Mutating a nanobody against a Bacillus GTP pyrophosphokinase

Target, GTP pyrophosphokinase from Bacillus: MTKEIVQIVKEEIKKAEGYPLLQKAIQIAFEAHEGQTDKGGNPYILHPLHVMNQLEMIDEKIVGVLHDTKEDAGLTDEFFRSEGFPERIIQGIDSVTRRHDETYMGFIKRSSKDKLGHKVKKEDILHNMDSSRIPVITEEHVSLQKRYQKGLDFLNQAEGMKLE

Starting nanobody (VHH): DVQLVESGGGLVQPGGSLRLSCAASGFTSEVYSMGWFRQAPGKEREFIGAIIWRNGVTFYAVSVKGRFTISRDNSKNTLYLQMNSLRPEDTAVYYCAAAKRLSGTKTNYDYWGQGTLVTVSS

Predicted complex (target, then binder):
Amino acid sequence: MTKEIVQIVKEEIKKAEGYPLLQKAIQIAFEAHEGQTDKGGNPYILHPLHVMNQLEMIDEKIVGVLHDTKEDAGLTDEFFRSEGFPERIIQGIDSVTRRHDETYMGFIKRSSKDKLGHKVKKEDILHNMDSSRIPVITEEHVSLQKRYQKGLDFLNQAEGMKLE
Amino acid sequence: DVQLVESGGGLVQPGGSLRLSCAASGFTSEVYSMGWFRQAPGKEREFIGAIIWRNGVTFYAVSVKGRFTISRDNSKNTLYLQMNSLRPEDTAVYYCAAAKRLSGTKTNYDYWGQGTLVTVSS
């Protein structure tokens, strides 16, 4: 199992050949999430990799793969800056990092204001809504799906407003 | 509250080594990572490296990667910074810092030591 995850990560890094910042981002995310599991007991790194792989632009992929590293691993803007990530990437990661006392819809609205954050948050919500990841459906899961759908609807509507 | 006290600073020749210690008291399970920062005269505070408490993984600023090593002693709640191949530009006050779960700002480090001076000069 651990060897399989290392191989998956190595393959993703190899696919990112020619894009040193993306390769670095994948490695950082792997290390930051090492030993972390999702609710189903799967290695957590599989979620950031999934979000990354739903996105087309390199900056979007970088923010996508790093999107939980501040919240789950305590990495800092200063760390990302020292690694050579430009401010637009750092701002993107921040836009999808939930803050204390921030309501869910307040968070979604804030994420939507960042070009990178909007796209990353949409794919994050879609992956969280994937029912194949949920072994038992409860009233809480149904309520959570409604919240996710509301967030997704907001992001889809806001896309028309962001077109330059 | 977490309290941090650095020690081990001093005067060292270029190419030399020093080991800094950071003794932590009041350490709680809410502390997520610990790190080292430095501030040279007239400059902003610079990130040096950090360790994630859950898994022991370390991260380093490019400026020190390969020369500095972060380690910890969980039994003593002590963080270390081993500095090798020191250069005059490493001269700074070195600070230990601890981050707990996000407090609602972009700044992740809530606890700081007083600093210990490292001078690299011939």

The site spanned several helices and their adjoining loops. On the target, I28, A32, L75 and F79 formed a hydrophobic patch, with acidic E31, E34, E71 and D72 nearby and the R98 to H100 loop at the edge. The nanobody's CDR2 covered the patch, CDR1 lay over target D72 to G74, and CDR3 reached target E71, T76 and D94. Numbering is sequential along each chain, not by an antibody scheme.

All structures were computed, and every verdict on binding came from a prediction about the interface, not a measurement.

1. The first design combined Y32L+S103P+G104L. In CDR1, Y32 had rested on target D72 and G74, while in CDR3, S103 had grazed target H100 and G104 had grazed R99 and H100. Computed binding went down sharply, so the starting sequence remained the working design. No reliable pose emerged, and this design alone could not separate the loss of the aromatic ring from the changes to CDR3.

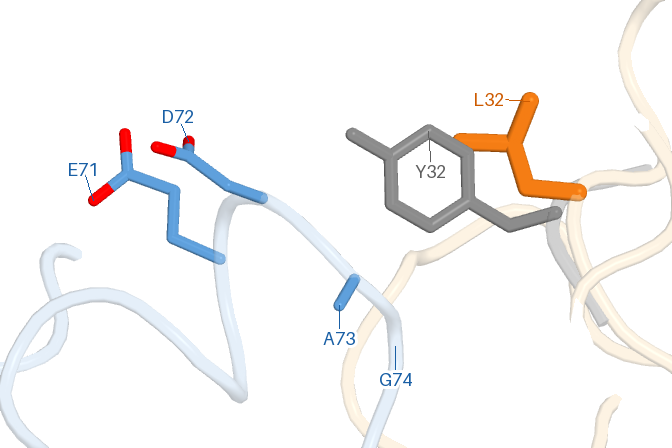
Y32L laid onto the earlier pose near target E71 to G74, with the old side chain in gray, the new one in orange and target residues in blue. Each close-up shows one of several predicted models, with close polar atoms joined by dashes; the text goes by what most predictions agree on, which may be fewer bonds.

2. Y109P replaced a CDR3 tyrosine that lay against target T76. Predicted binding was weaker, and the mutation was dropped. The proline's contacts were uncertain. Removing the ring probably cost the packing on T76, and proline may also have constrained the loop unfavorably.

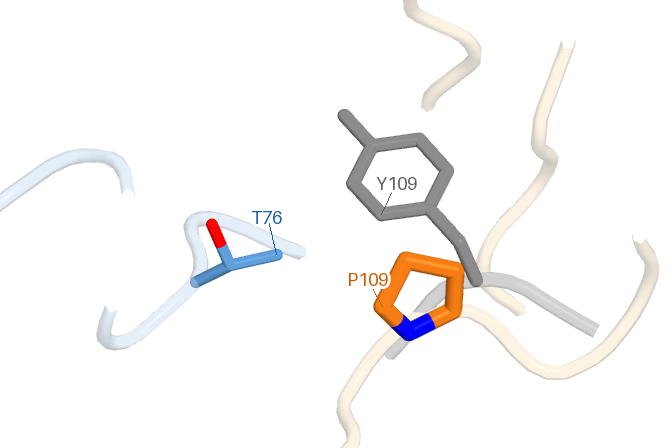
Y109P beside target T76.

3. F59N changed the CDR2 phenylalanine that sat on target I28, L75 and F79. It was predicted to be severely damaging and was not kept. The complex could not be modelled with confidence, but a short polar amide would likely be a poor substitute for a ring covering hydrophobic side chains.

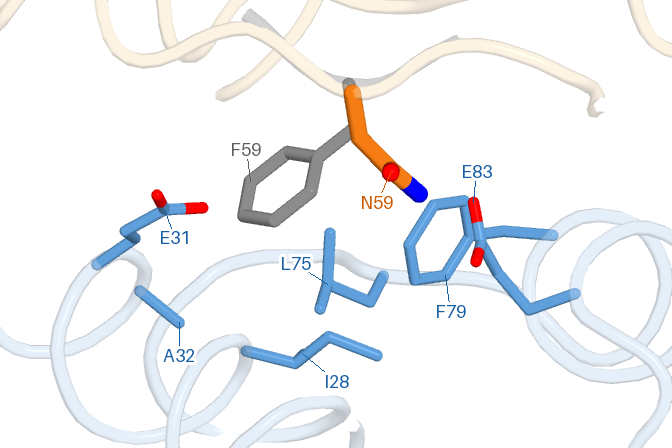
F59N laid onto the earlier pose among target I28, E31, A32, L75 and F79.

4. G104L was tried alone, at the CDR3 glycine that lightly brushed target R99 and H100. Computed binding fell steeply, and glycine stayed. This mutation was therefore enough to cause a large loss like that of design 1, although that did not clear the other two. With no dependable pose, contacts could not explain it; perhaps a branched, greasy side chain suited this polar edge poorly.

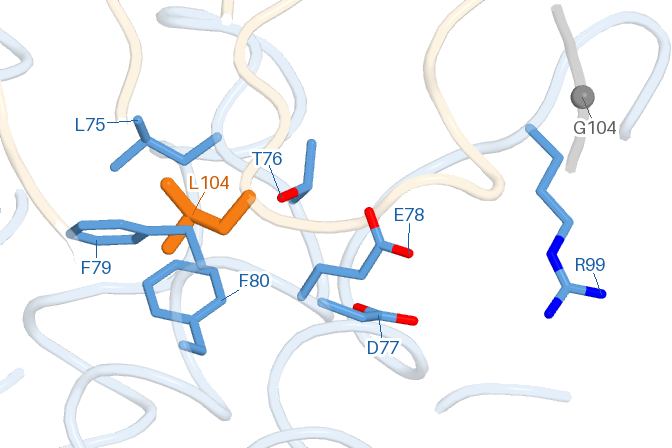
G104L laid onto the earlier pose, with target L75 to F80 and R99.

5. S33A removed the hydroxyl from a CDR1 serine in marginal contact with target A73 and G74. Predicted binding was stronger, and this became the working design. Alanine touched the same residues just as lightly, but other contacts shifted. Nanobody Y32 gained a hydrogen bond to the target E71 backbone, and framework F47 and V62 picked up target T76 and S82 respectively, while nanobody N108 stopped packing against T76. A methyl group may have settled more easily than a hydroxyl against this small nonpolar surface.

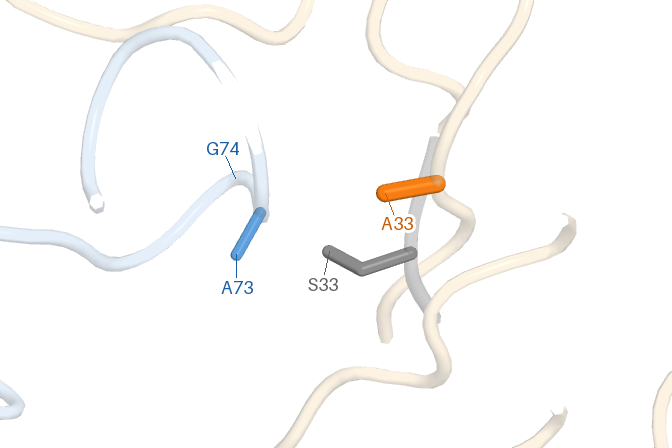
S33A next to target A73 and G74.

6. R54Y altered a CDR2 arginine that hydrogen-bonded to the backbone of target A32 and E34 and leaned on Q36. Computed binding went down, so arginine was retained. Tyrosine kept the A32 bond and the Q36 packing, exchanging the E34 bond for one to Q36. That exchange did not clearly explain the loss; the rigid ring may have fitted this loop less comfortably than an aliphatic chain.

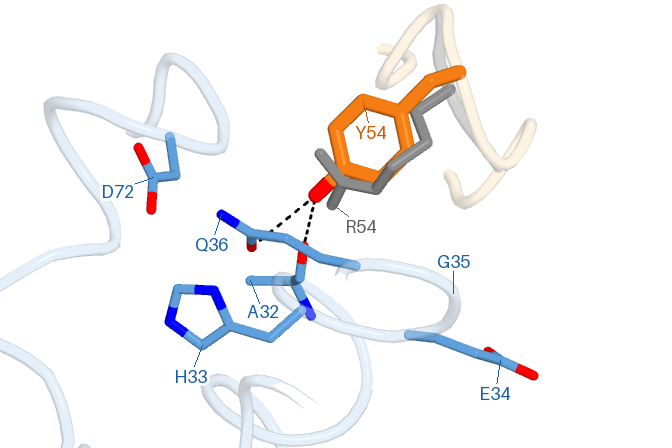
R54Y with target A32 to Q36 and D72.

7. A33L enlarged the CDR1 alanine that just reached target A73 and G74. Predicted binding was far weaker, and the working design kept alanine. No trustworthy pose was obtained. The likely cause was crowding, since a position so close to the target's main chain could have room for a methyl group but not for leucine.

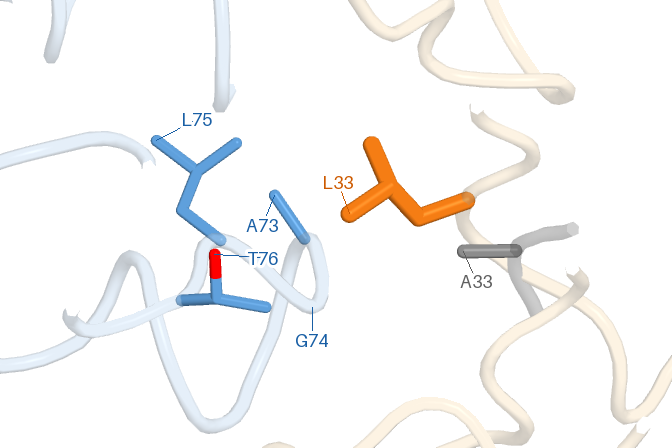
A33L beside target A73 to T76.

8. Y32N+I52V+V57R changed CDR1 and CDR2 together. Y32 had hydrogen-bonded to the backbone of target K70 and E71 and lain along E71 to A73; I52 had touched target A32 and A73, and V57 target E31. Computed binding went up, and all three mutations were carried forward. N32 kept the E71 bond and D72 packing, V52 kept A73, and R57 added salt bridges to target E31 and E34. Nanobody N108 also gained packing on target K70. Giving the glutamates a polar partner in place of valine plausibly helped, but no mutation was isolated.

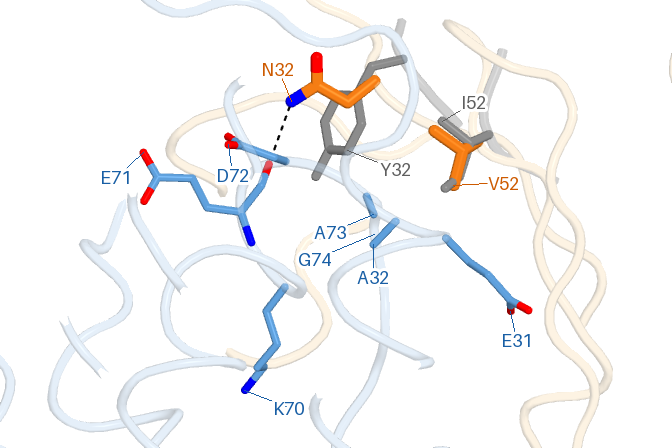
Y32N+I52V with target E31, A32 and K70 to G74.

9. A33S put serine back in CDR1, where alanine skimmed target A73 and G74. The reversion was predicted to be damaging and was discarded. Serine made the same faint contacts, while nanobody N108 lost its packing on target K70. Alanine had now been preferred in two backgrounds, supporting the idea that this spot suited a small nonpolar group.

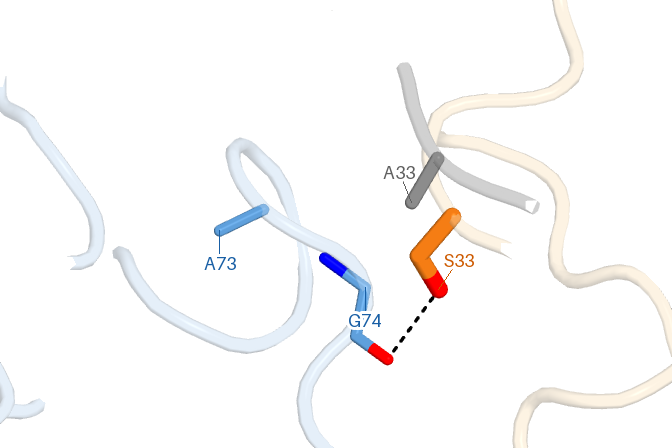
A33S next to target A73 and G74.

10. N32E+N55D+L102Q involved all three CDRs. N32 had bonded to the target E71 backbone and touched D72, N55 had bonded to the backbone of target E31 and E34, and L102 had only brushed target E71, R98 and H100. Computed binding dropped a long way, and none was kept. The pose was unresolved. New carboxylates beside acidic target residues probably caused repulsion, and aspartate lacks the amide that lets asparagine donate hydrogen bonds, but the blame could not be assigned to one mutation.

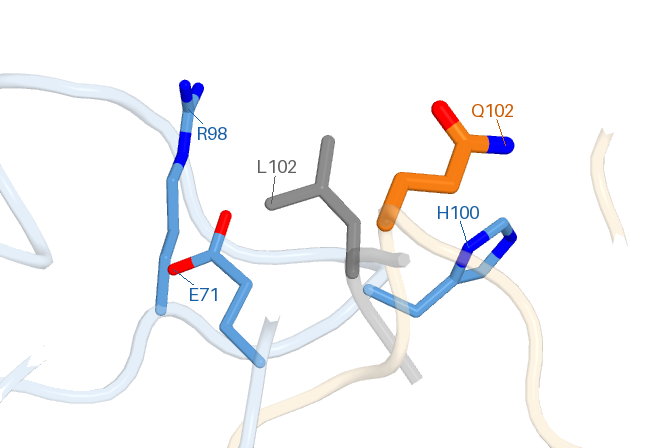
L102Q laid onto the earlier pose near target E71, R98 and H100.

11. F59Y added a hydroxyl to the CDR2 ring, which by then contacted target I28, E31, A32, L75 and F79. Predicted binding was weaker, so phenylalanine stayed. Tyrosine bonded to the A32 backbone and held on to L75 and F79, but no longer packed against I28, E31 or A32. Accommodating the hydroxyl seemed to cost more in packing than the hydrogen bond returned.

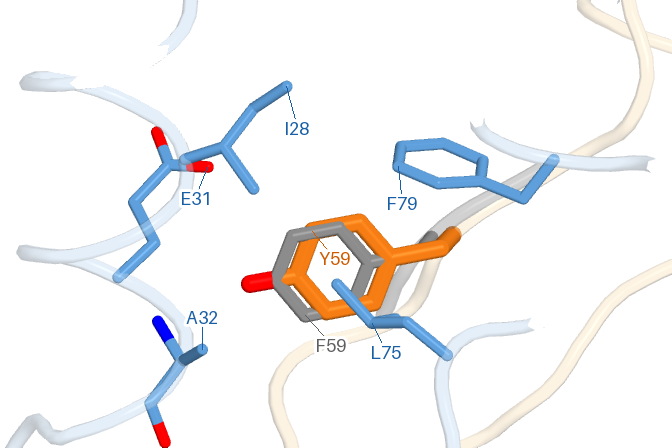
F59Y among target I28, E31, A32, L75 and F79.

12. F59P put proline in place of that same ring on the target's hydrophobic patch. This was predicted to be highly damaging, and the working design was unchanged. There was no credible pose to inspect. Proline probably could not span the patch, and its missing backbone NH may have disturbed the nanobody's strand.

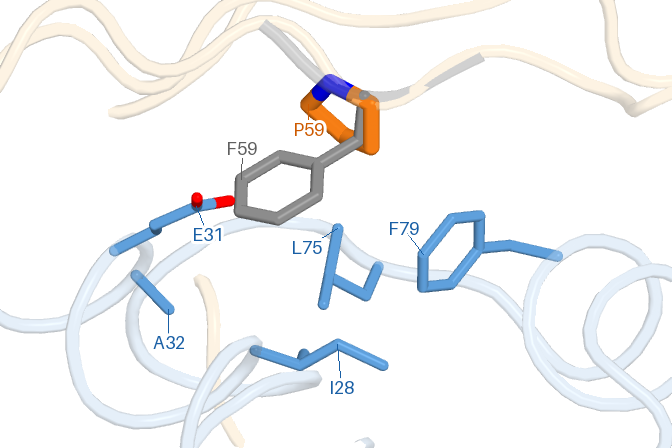
F59P laid onto the earlier pose, with target I28, E31, A32, L75 and F79.

13. N55Y+F59L+S103D came next. In CDR2, N55 had bonded to the backbone of target E31 and E34, and F59 had covered the patch; in CDR3, S103 had shared a main-chain hydrogen bond with target H100. Predicted binding was much weaker, and the set was dropped. The nanobody could not be placed reliably. Losing the amide, shrinking the hydrophobic side chain and adding negative charge could each have contributed.

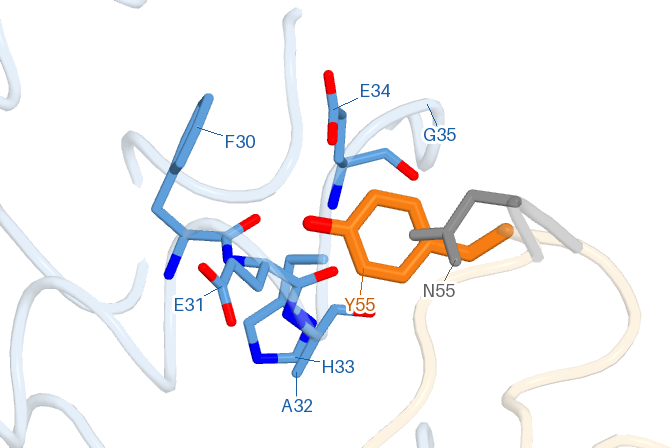
N55Y laid onto the earlier pose beside target F30 to G35.

14. Y109E replaced the CDR3 tyrosine, which now bonded to the target G74 backbone and rested on G74 and T76. Computed binding went down, and tyrosine was retained. Glutamate found no lasting contact. Nanobody N32, A33 and R101 gained contacts with target A73, G74 and E71 respectively, while F47, F59 and V62 lost theirs with target T76, A32 and S82. Together with Y109P, this suggested that the ring helped seat the nanobody.

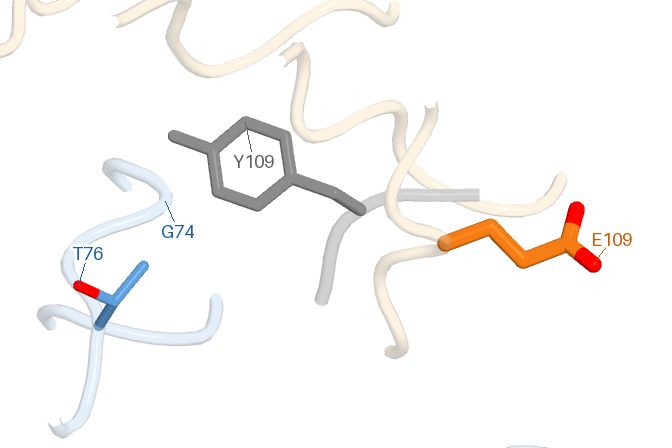
Y109E beside target G74 and T76.

15. R54L swapped out the CDR2 arginine that bonded to the backbone of target A32 and E34 and lay against H33 and Q36. It was predicted to be tolerated, with about the same binding, but was not adopted. Leucine kept only the Q36 packing. Arginine's hydrogen bonds thus appeared to add little net benefit, making shape a likelier explanation for the R54Y result than the lost E34 bond.

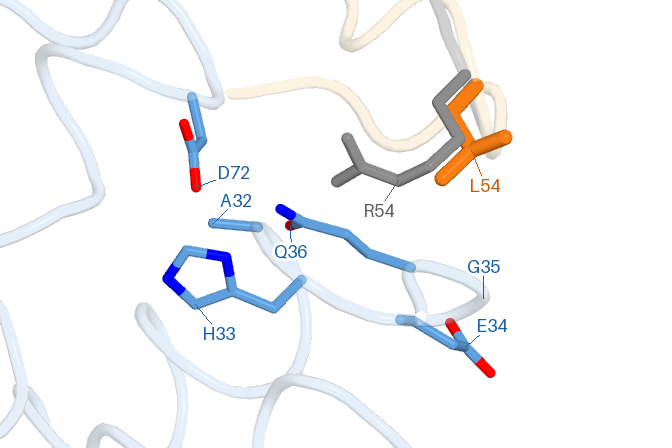
R54L with target A32 to Q36 and D72.

16. N108P changed a CDR3 asparagine that touched target K70 and bonded to its backbone. The mutation was predicted to be advantageous and joined the working design. Proline sat against target G74 and T76 instead, and nanobody L102 gained packing on target H100. The compact ring probably matched the shallow surface at G74, and it may have steadied CDR3 in a suitable shape.

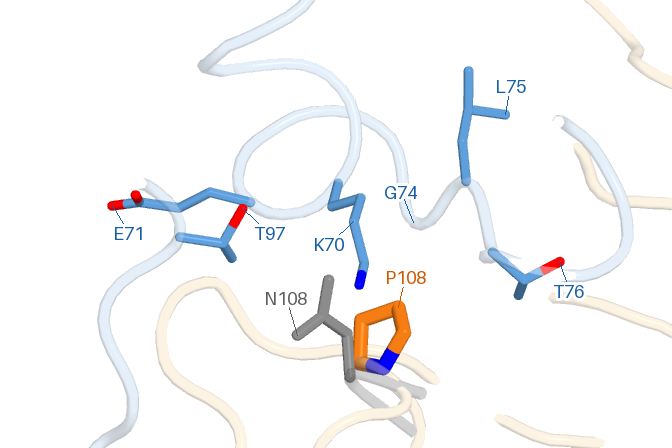
N108P with target K70, E71, G74 and T76.

17. R57N replaced the CDR2 arginine that lay on target E31 and formed salt bridges with E31 and E34. Computed binding was essentially unchanged, and arginine stayed. Asparagine hydrogen-bonded to the E31 backbone and to E34. A neutral donor apparently served about as well as a positive charge, perhaps because exposed salt bridges gain little in competition with water.

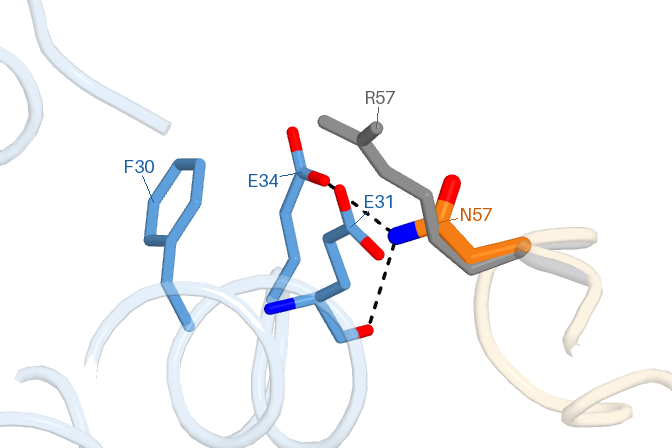
R57N near target F30, E31 and E34.

18. N32V+L102F+G104E altered CDR1 and CDR3. N32 had bonded to the target E71 backbone and touched D72, L102 had rested on target R98 and H100, and the G104 backbone had bonded to H100. Predicted binding held about level, and the set was not carried forward. V32 packed against target D72 and A73, F102 against E71 and E104 against H100, so new packing may have offset the lost hydrogen bonds. Position 104 could evidently take a side chain in this background, and glutamate may have suited the polar loop better than leucine had.

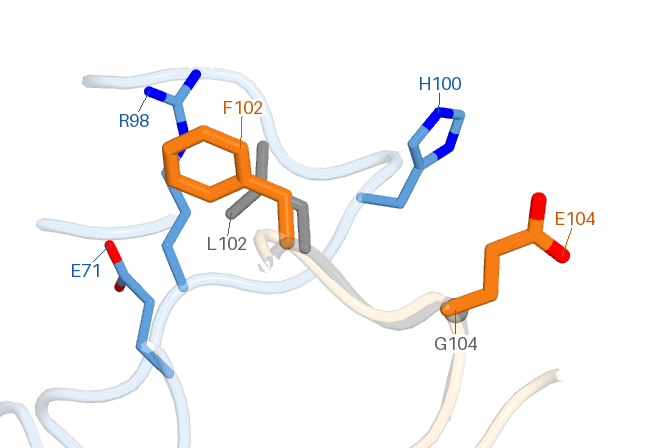
L102F+G104E with target E71, R98 and H100.

The best overall was design 16, carrying Y32N+S33A+I52V+V57R+N108P: DVQLVESGGGLVQPGGSLRLSCAASGFTSEVNAMGWFRQAPGKEREFIGAIVWRNGRTFYAVSVKGRFTISRDNSKNTLYLQMNSLRPEDTAVYYCAAAKRLSGTKTPYDYWGQGTLVTVSS

Its predicted binding was far stronger than that of the starting nanobody, and its interface was modelled with confidence.

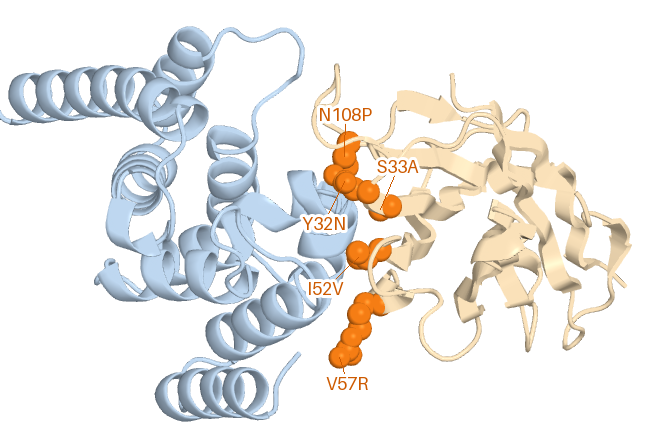
The whole final complex, with the target in pale blue, the nanobody in pale orange and the side chains that differ from the start as orange spheres.

For this target, the predictions favored phenylalanine at nanobody position 59, covering target I28, L75 and F79; even tyrosine fell short there. Along target A73 to T76 they favored close packing from alanine at 33, proline at 108 and tyrosine at 109. The acidic rim was met by hydrogen-bond donors or positive charges: nanobody N55 and either arginine or asparagine at 57 faced target E31 and E34. Nanobody R101 paired with target E71 and D72, and framework F47 covered target T76, E78 and F79, though neither was tested by mutation. Position 54 accepted arginine or leucine, and 32, 102 and 104 showed some latitude when changed together.

The predictions argued against serine or leucine at 33, tyrosine at 54, polar residues or proline at 59, leucine at 104 and removal of the ring at 109. Acidic side chains at 32 and 55, facing the target's own carboxylates, also looked best avoided, although that evidence came only from a combined design.